Side-chain choices for a nanobody against an anti-sigma factor antagonist

The surface this nanobody covers is a mostly helical patch on an anti-sigma factor antagonist from Mycobacteriaceae. Much of it is hydrophobic, made of leucine, isoleucine and valine, with a glutamate on one helix and an arginine in a loop supplying charge. All structures and binding outcomes here come from computation, and none is measured.

Target sequence: MGLLDIVRDVRDVAVVLRAEGDVDSSTADALMTALDAAVVEAQAHPARVLIVELDGVTYFGSAGLNALIGCAERGSAHGVAVRLVATNPEVTRPIEVTRLDSVLPPHRSVADALSSADGPQ

Starting nanobody (VHH): EVQLVESGGGLVQPGGSLRLSCAASGFIIKFYYMSWVRQAPGKGLEWIGRIFPAGDTDYNPSLKSLVTISRDNSKNTLYLQMNSLRAEDTATYYCARNGLFGDEIEYWGQGTTVTVSS

A model of the two together, with the target as the first chain:
Amino acid sequence: MGLLDIVRDVRDVAVVLRAEGDVDSSTADALMTALDAAVVEAQAHPARVLIVELDGVTYFGSAGLNALIGCAERGSAHGVAVRLVATNPEVTRPIEVTRLDSVLPPHRSVADALSSADGPQ
Amino acid sequence: EVQLVESGGGLVQPGGSLRLSCAASGFIIKFYYMSWVRQAPGKGLEWIGRIFPAGDTDYNPSLKSLVTISRDNSKNTLYLQMNSLRAEDTATYYCARNGLFGDEIEYWGQGTTVTVSS
């Protein structure tokens, strides 16, 4: 399935996972698996922060939202702060209409997400 | 495994108050819409209200002055406070978890029975 590209990058200040392409029912499992691994890696990282960057996502349906919220939920259970970077309406609108922006607010950039007052959950 | 277990039901006199609890396991309630729904004997389901991930609430207009939904995220527990109870409030009360869009109910508890009677 070449419709979704996922890259994980371990930086000094966070683990960053970036996804590009379509997140639908056929690609959501791959995203879920990558997010699970990233949460585990962030648990071992001194910063205890996972940044999920979705600016390159061109479609984001209910399966994507489930994967993202599940990631934030698992992060919270394991003391990992999961922060979302997205400015594109394909991602930000589903979060706004479901009112999930209170628990997973979209940030404009990785730098913005890192300056958040939120600590590990 | 998602589980919702209601408790706190029982016999209460008219005019009385009662607080129902819903212990949730298999998920973290702060990330989800959750609802209370009731069913009086021989009647259909009546939606009472819901709590949003942000913690704000939305109620059936006919019940709004009589009920309060709250939660304790540290105990992973949803609550329904009911006041000024009347015989017509006799029902089985269900805790429910909504889907991520807040409208459909995906998981139901087993229910707890409230009887309002002298």

Residues are numbered sequentially along each chain, without an antibody scheme. Both chains have an L100, so its owner matters.

In the starting design, the binder's CDR1 loop lies against the helix bearing target E73, using I28, F31 and Y32, while its Y33 meets target T98. In CDR2, F52 and D56 engage target R99, and P53 rests on target L100. In CDR3, binder L100 touches target L65 and N66, and F101 touches target S62 and T98. Each variant puts one mutation into the best binder so far, called the incumbent, and is compared with it.

Q: If F31→Y is made, is the predicted result a stronger or weaker binder?

A: Stronger, and it becomes the incumbent. In CDR1, F31 lies against target I69, A72, E73, S76 and V103. Tyrosine keeps the aromatic ring and adds a hydroxyl, and it trades the S76 contact for target L104. Elsewhere, binder Y33 and P53 pick up target R99, and F101 shifts from target S62 to V97. The gain may reflect a better seating of the whole interface as well as of the ring.

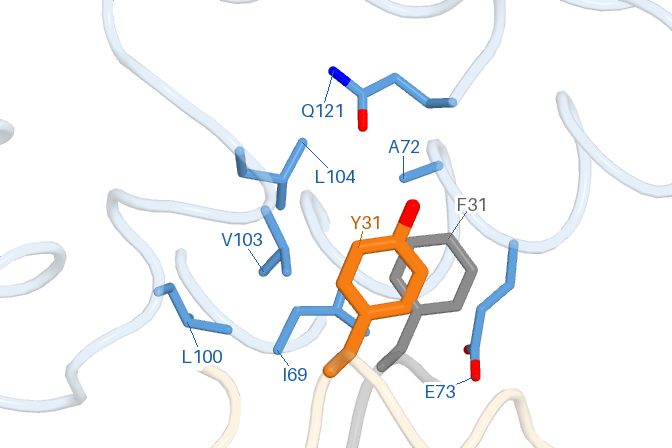
F31→Y, with the old side chain in gray, the new one in orange, and target residues including I69, E73, V103 and L104 in blue. Throughout, dashed lines are the polar contacts of just the one model drawn; the description keeps to bonds found in a majority of the models.

Q: Is the D56→Y variant expected to bind less or more avidly than the incumbent?

A: Far less avidly. D56 in CDR2 forms a salt bridge with target R99, whereas the tyrosine variant cannot be placed reliably on the target. Replacing a small, complementary charge with a bulky neutral ring is the likely cause.

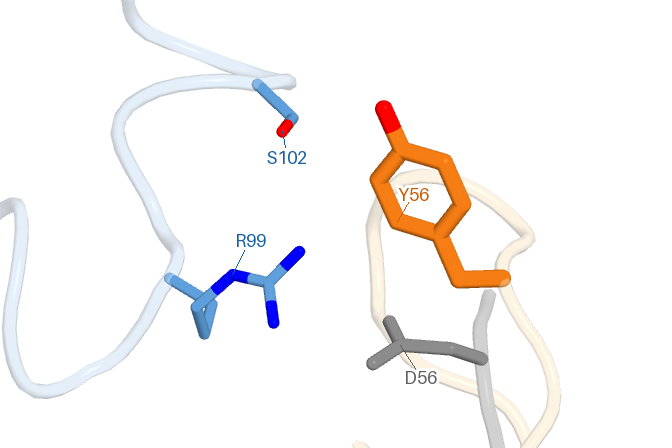
D56→Y beside target R99 and S102.

Q: Does binder L100→M cost or gain us anything in predicted binding?

A: It costs a great deal. In the incumbent, this CDR3 leucine sits against target S62 and L65. With methionine, no dependable binding arrangement emerges. Both are hydrophobic, so leucine's compact, branched shape may matter here.

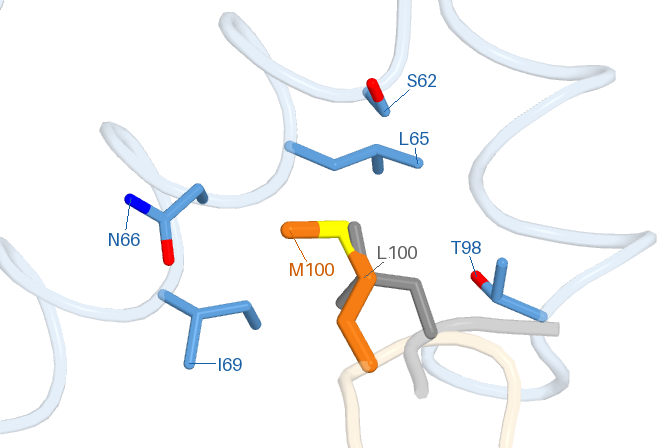
Binder L100→M near target S62, L65, N66 and I69.

Q: Would the binder L100→F variant be expected to bind better or worse than the incumbent?

A: Far worse. The leucine's fit against target S62 and L65 gives way to an uncertain complex. Phenylalanine offers more nonpolar surface, but its rigid ring may be too large for this spot on the helix.

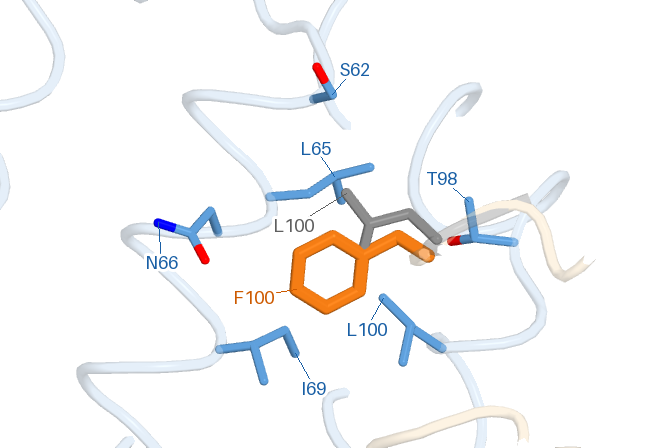
Binder L100→F with target residues including S62, L65 and T98.

Q: Does F101→T loosen or tighten the binder's modelled hold?

A: It loosens it greatly. F101 in CDR3 covers target V97 and T98, and the threonine variant finds no convincing position. A short, polar side chain probably cannot replace the ring's broad contact with the end of that helix.

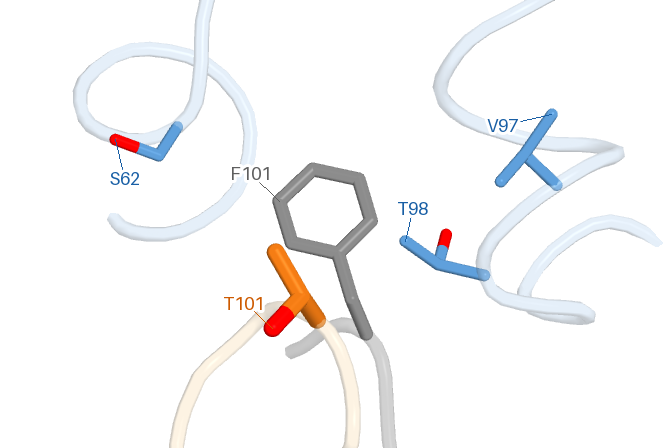
F101→T next to target S62, V97 and T98.

Q: Is I28→H predicted to be affinity-enhancing, affinity-reducing or neutral?

A: Strongly affinity-reducing. I28 in CDR1 hydrogen-bonds to target E73 through its own backbone and also leans against that residue. With histidine the binding mode is unresolved. Histidine has the same backbone to offer, so its polar ring is the likelier problem.

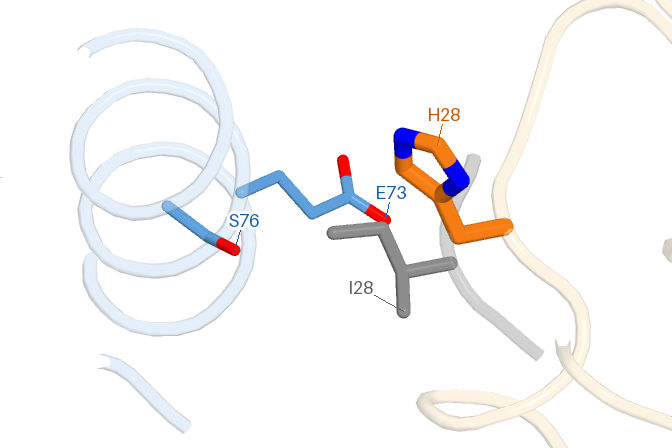
I28→H alongside target E73 and S76.

Q: With Y31→V, should we expect a stronger or weaker binder?

A: Much weaker. The binder's tyrosine spans target I69, A72 and E73 on one side and V103 and L104 on the other. The valine variant has no trustworthy placement, plausibly because its side chain is too short to bridge those segments.

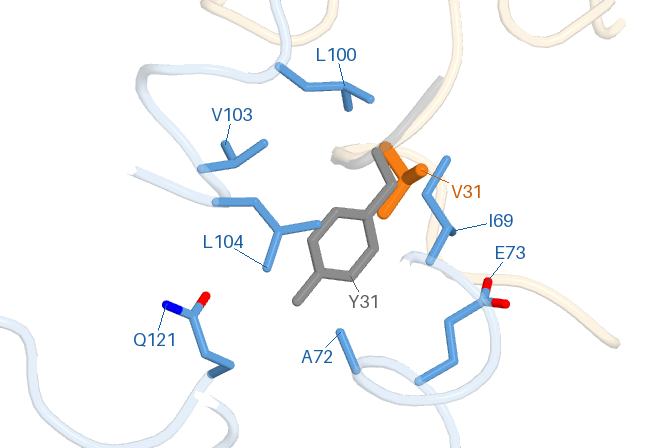
Y31→V laid onto the earlier design's pose, with target residues including I69, A72, E73 and V103.

Q: Is the I28→Y variant modelled as binding less or more avidly than the incumbent?

A: Less avidly. Tyrosine keeps both the backbone hydrogen bond and the packing with target E73, while binder Y32 loses its own hydrogen bond and contact with that glutamate. These changes alone do not establish the cause. A large aromatic side chain may simply suit position 28 less than an aliphatic one.

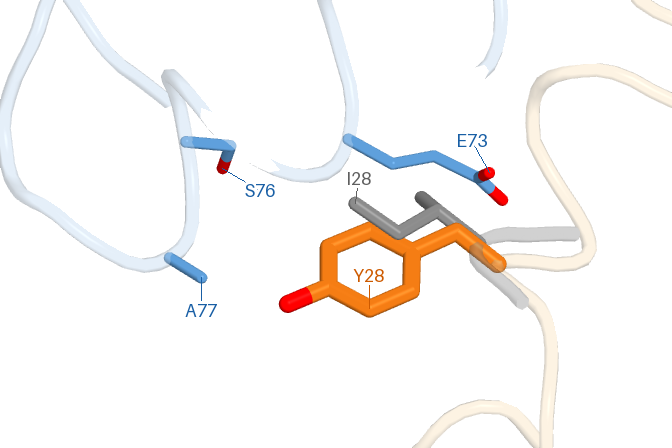
I28→Y near target E73, S76 and A77.

Q: Does Y31→L cost or gain us anything in computed binding?

A: It costs heavily. Where tyrosine reaches from target I69 across to V103 and L104, leucine leaves the complex poorly defined. Taken with the valine result, this suggests that the site calls for a flat aromatic ring and that hydrophobicity alone is insufficient.

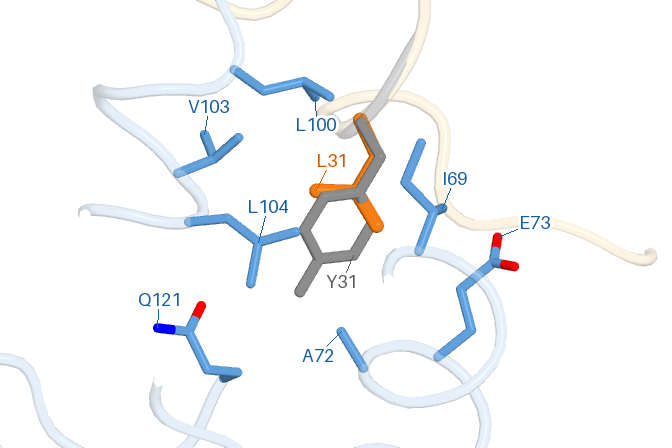
Y31→L superimposed on the earlier design's pose, with target residues including I69, E73, V103 and L104.

Q: Is the binder L100→N variant predicted to bind better or worse than the incumbent?

A: Far worse. Asparagine is close to leucine in shape, yet no reliable arrangement replaces the contacts with target S62 and L65. Its amide prefers water or hydrogen-bond partners and is probably a poor neighbour for L65.

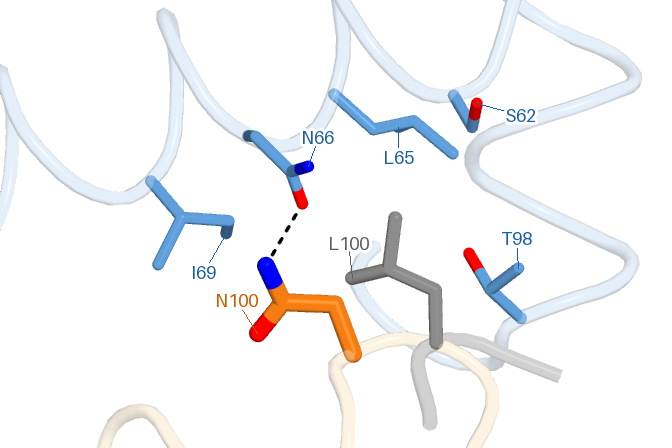
Binder L100→N beside target S62, L65, N66 and I69.

Q: Does I28→L loosen or tighten the predicted hold on the target?

A: It tightens it, and this variant, which also carries Y31, becomes the incumbent. Leucine makes the same backbone hydrogen bond and packing contact with target E73 as isoleucine, so the contacts do not explain the gain. Binder Y32 again loses its hydrogen bond and contact with E73. Since that happens with both I28→Y and I28→L, it is unlikely to decide either outcome.

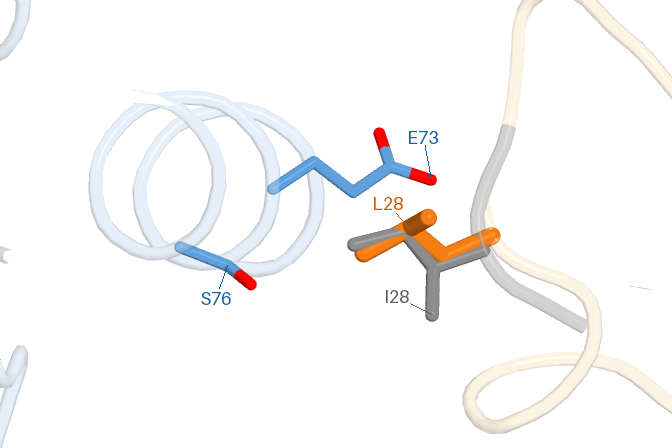
I28→L with target E73 and S76.

Q: How is L28→N classed in the predictions: affinity-enhancing, affinity-reducing or neutral?

A: Affinity-reducing, by a wide margin. Leucine rests against target E73 and bonds to it through the backbone, while the asparagine variant has no settled position. As with histidine, the inference is that this position prefers a nonpolar side chain, even beside a charged residue.

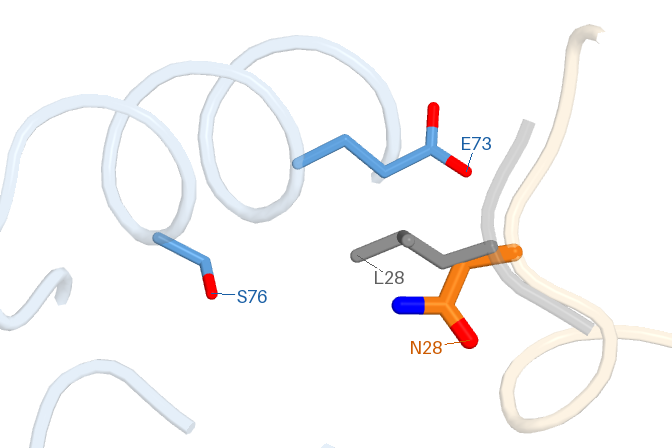
L28→N next to target E73 and S76.

Q: If K30→S is made, is the modelled binder stronger or weaker?

A: Much weaker. K30 in CDR1 only grazes target V103 and Q121, yet with serine the complex cannot be predicted with confidence. Such light contacts do not account for so large a drop. The lysine's charge or its influence on the loop might contribute.

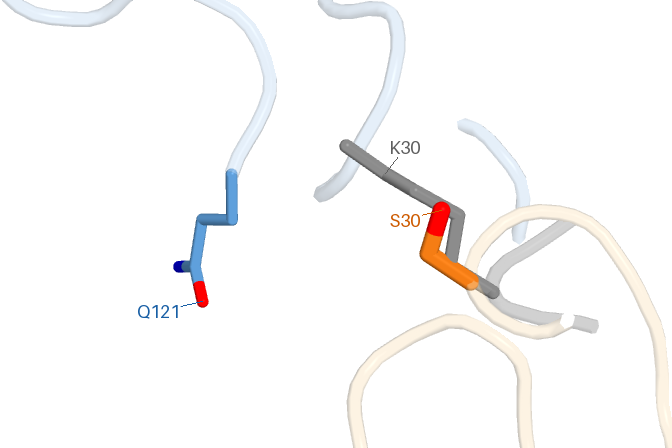
K30→S near target Q121.

Q: Should the P53→A variant be expected to bind less or more avidly than the incumbent?

A: Far less avidly. P53 in CDR2 presses on target L100, whereas alanine merely brushes target R99, L100 and V103. Binder Y31 also loses the contact it has with target L100 in the incumbent. Proline's ring probably both fills this space and stiffens the loop.

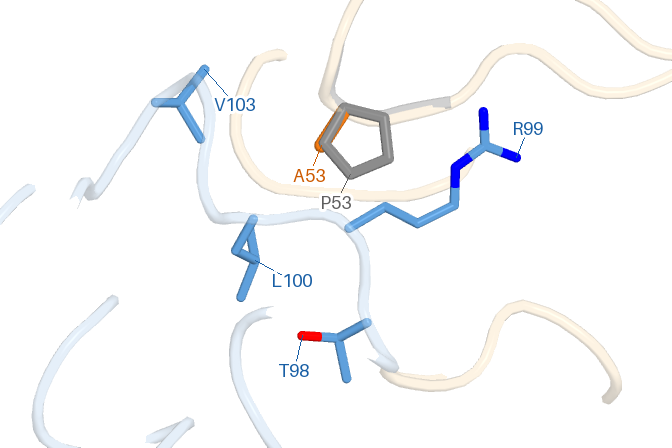
P53→A among target T98, R99, L100 and V103.

Q: Does binder L100→V cost or gain us anything in predicted binding?

A: It costs binding, though less than the other replacements here. Valine still touches target S62 and L65, but neighbouring F101 moves onto those residues and leaves target V97. Binder Y31 loses target L100, and Y33 loses target R99. The shorter side chain seems to preserve the local contact while unsettling the fit around it.

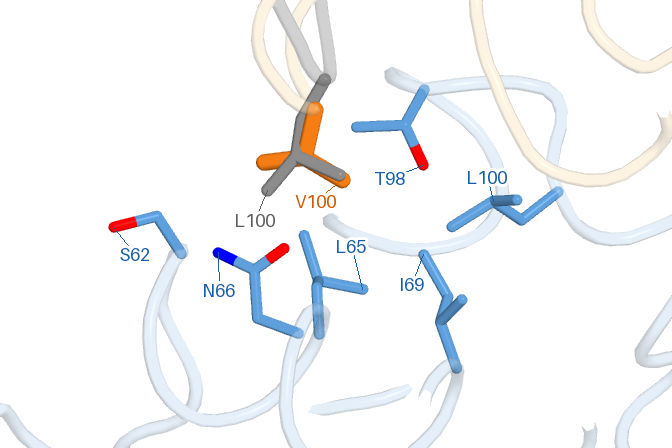
Binder L100→V with target residues including S62, L65 and I69.

Q: Would the F52→D variant be predicted to bind better or worse than the incumbent?

A: Far better, and it becomes the incumbent. F52 in CDR2 lies against target R99. Aspartate keeps that contact and adds a salt bridge, joining binder D56 at the arginine. The backbone of binder A54 gains a hydrogen bond to target S102, while Y33 loses its contact with R99 and its hydrogen bond to the backbone of target T98. The added charge pairing probably outweighs those losses.

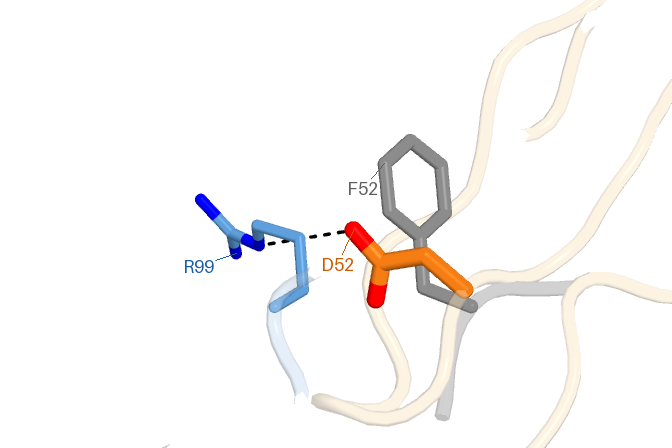
F52→D beside target R99.

The best design overall carries I28→L/F31→Y/F52→D. It ranks far above the start in predicted binding, and its interface is modelled with confidence.

Final sequence: EVQLVESGGGLVQPGGSLRLSCAASGFLIKYYYMSWVRQAPGKGLEWIGRIDPAGDTDYNPSLKSLVTISRDNSKNTLYLQMNSLRAEDTATYYCARNGLFGDEIEYWGQGTTVTVSS

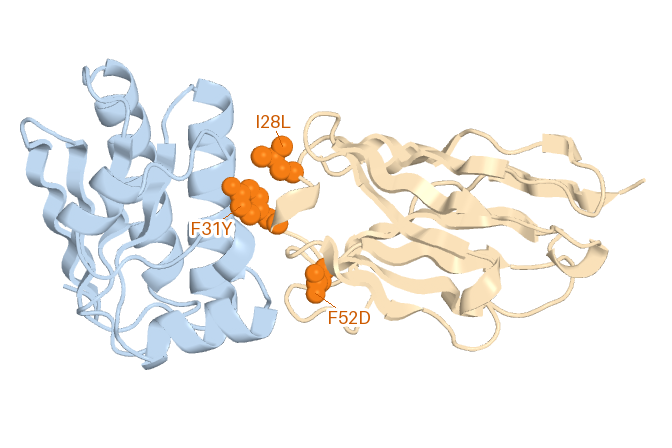
The whole final complex, with the target in pale blue, the binder in pale orange and the side chains that differ from the start as orange spheres.

The predictions favor a binder that meets target R99 with negative charge, through aspartates at binder positions 52 and 56. Between them, proline at 53 covers target R99 and L100, and the A54 backbone bonds to target S102. They favor aromatic rings where the contact is broad: tyrosine at binder 31, spanning target I69 to V103, and phenylalanine at binder 101, over target V97 and T98. Leucine fares best among the residues tried at binder 28, against target E73, and at binder 100, against target S62 and L65.

They disfavor polar or aromatic side chains at binder positions 28 and 100, and at 100 even methionine or valine. They also argue against giving up the rings at 31, 53 and 101 or the charge at 56, and against swapping lysine 30 for serine, however lightly it appears to touch the target.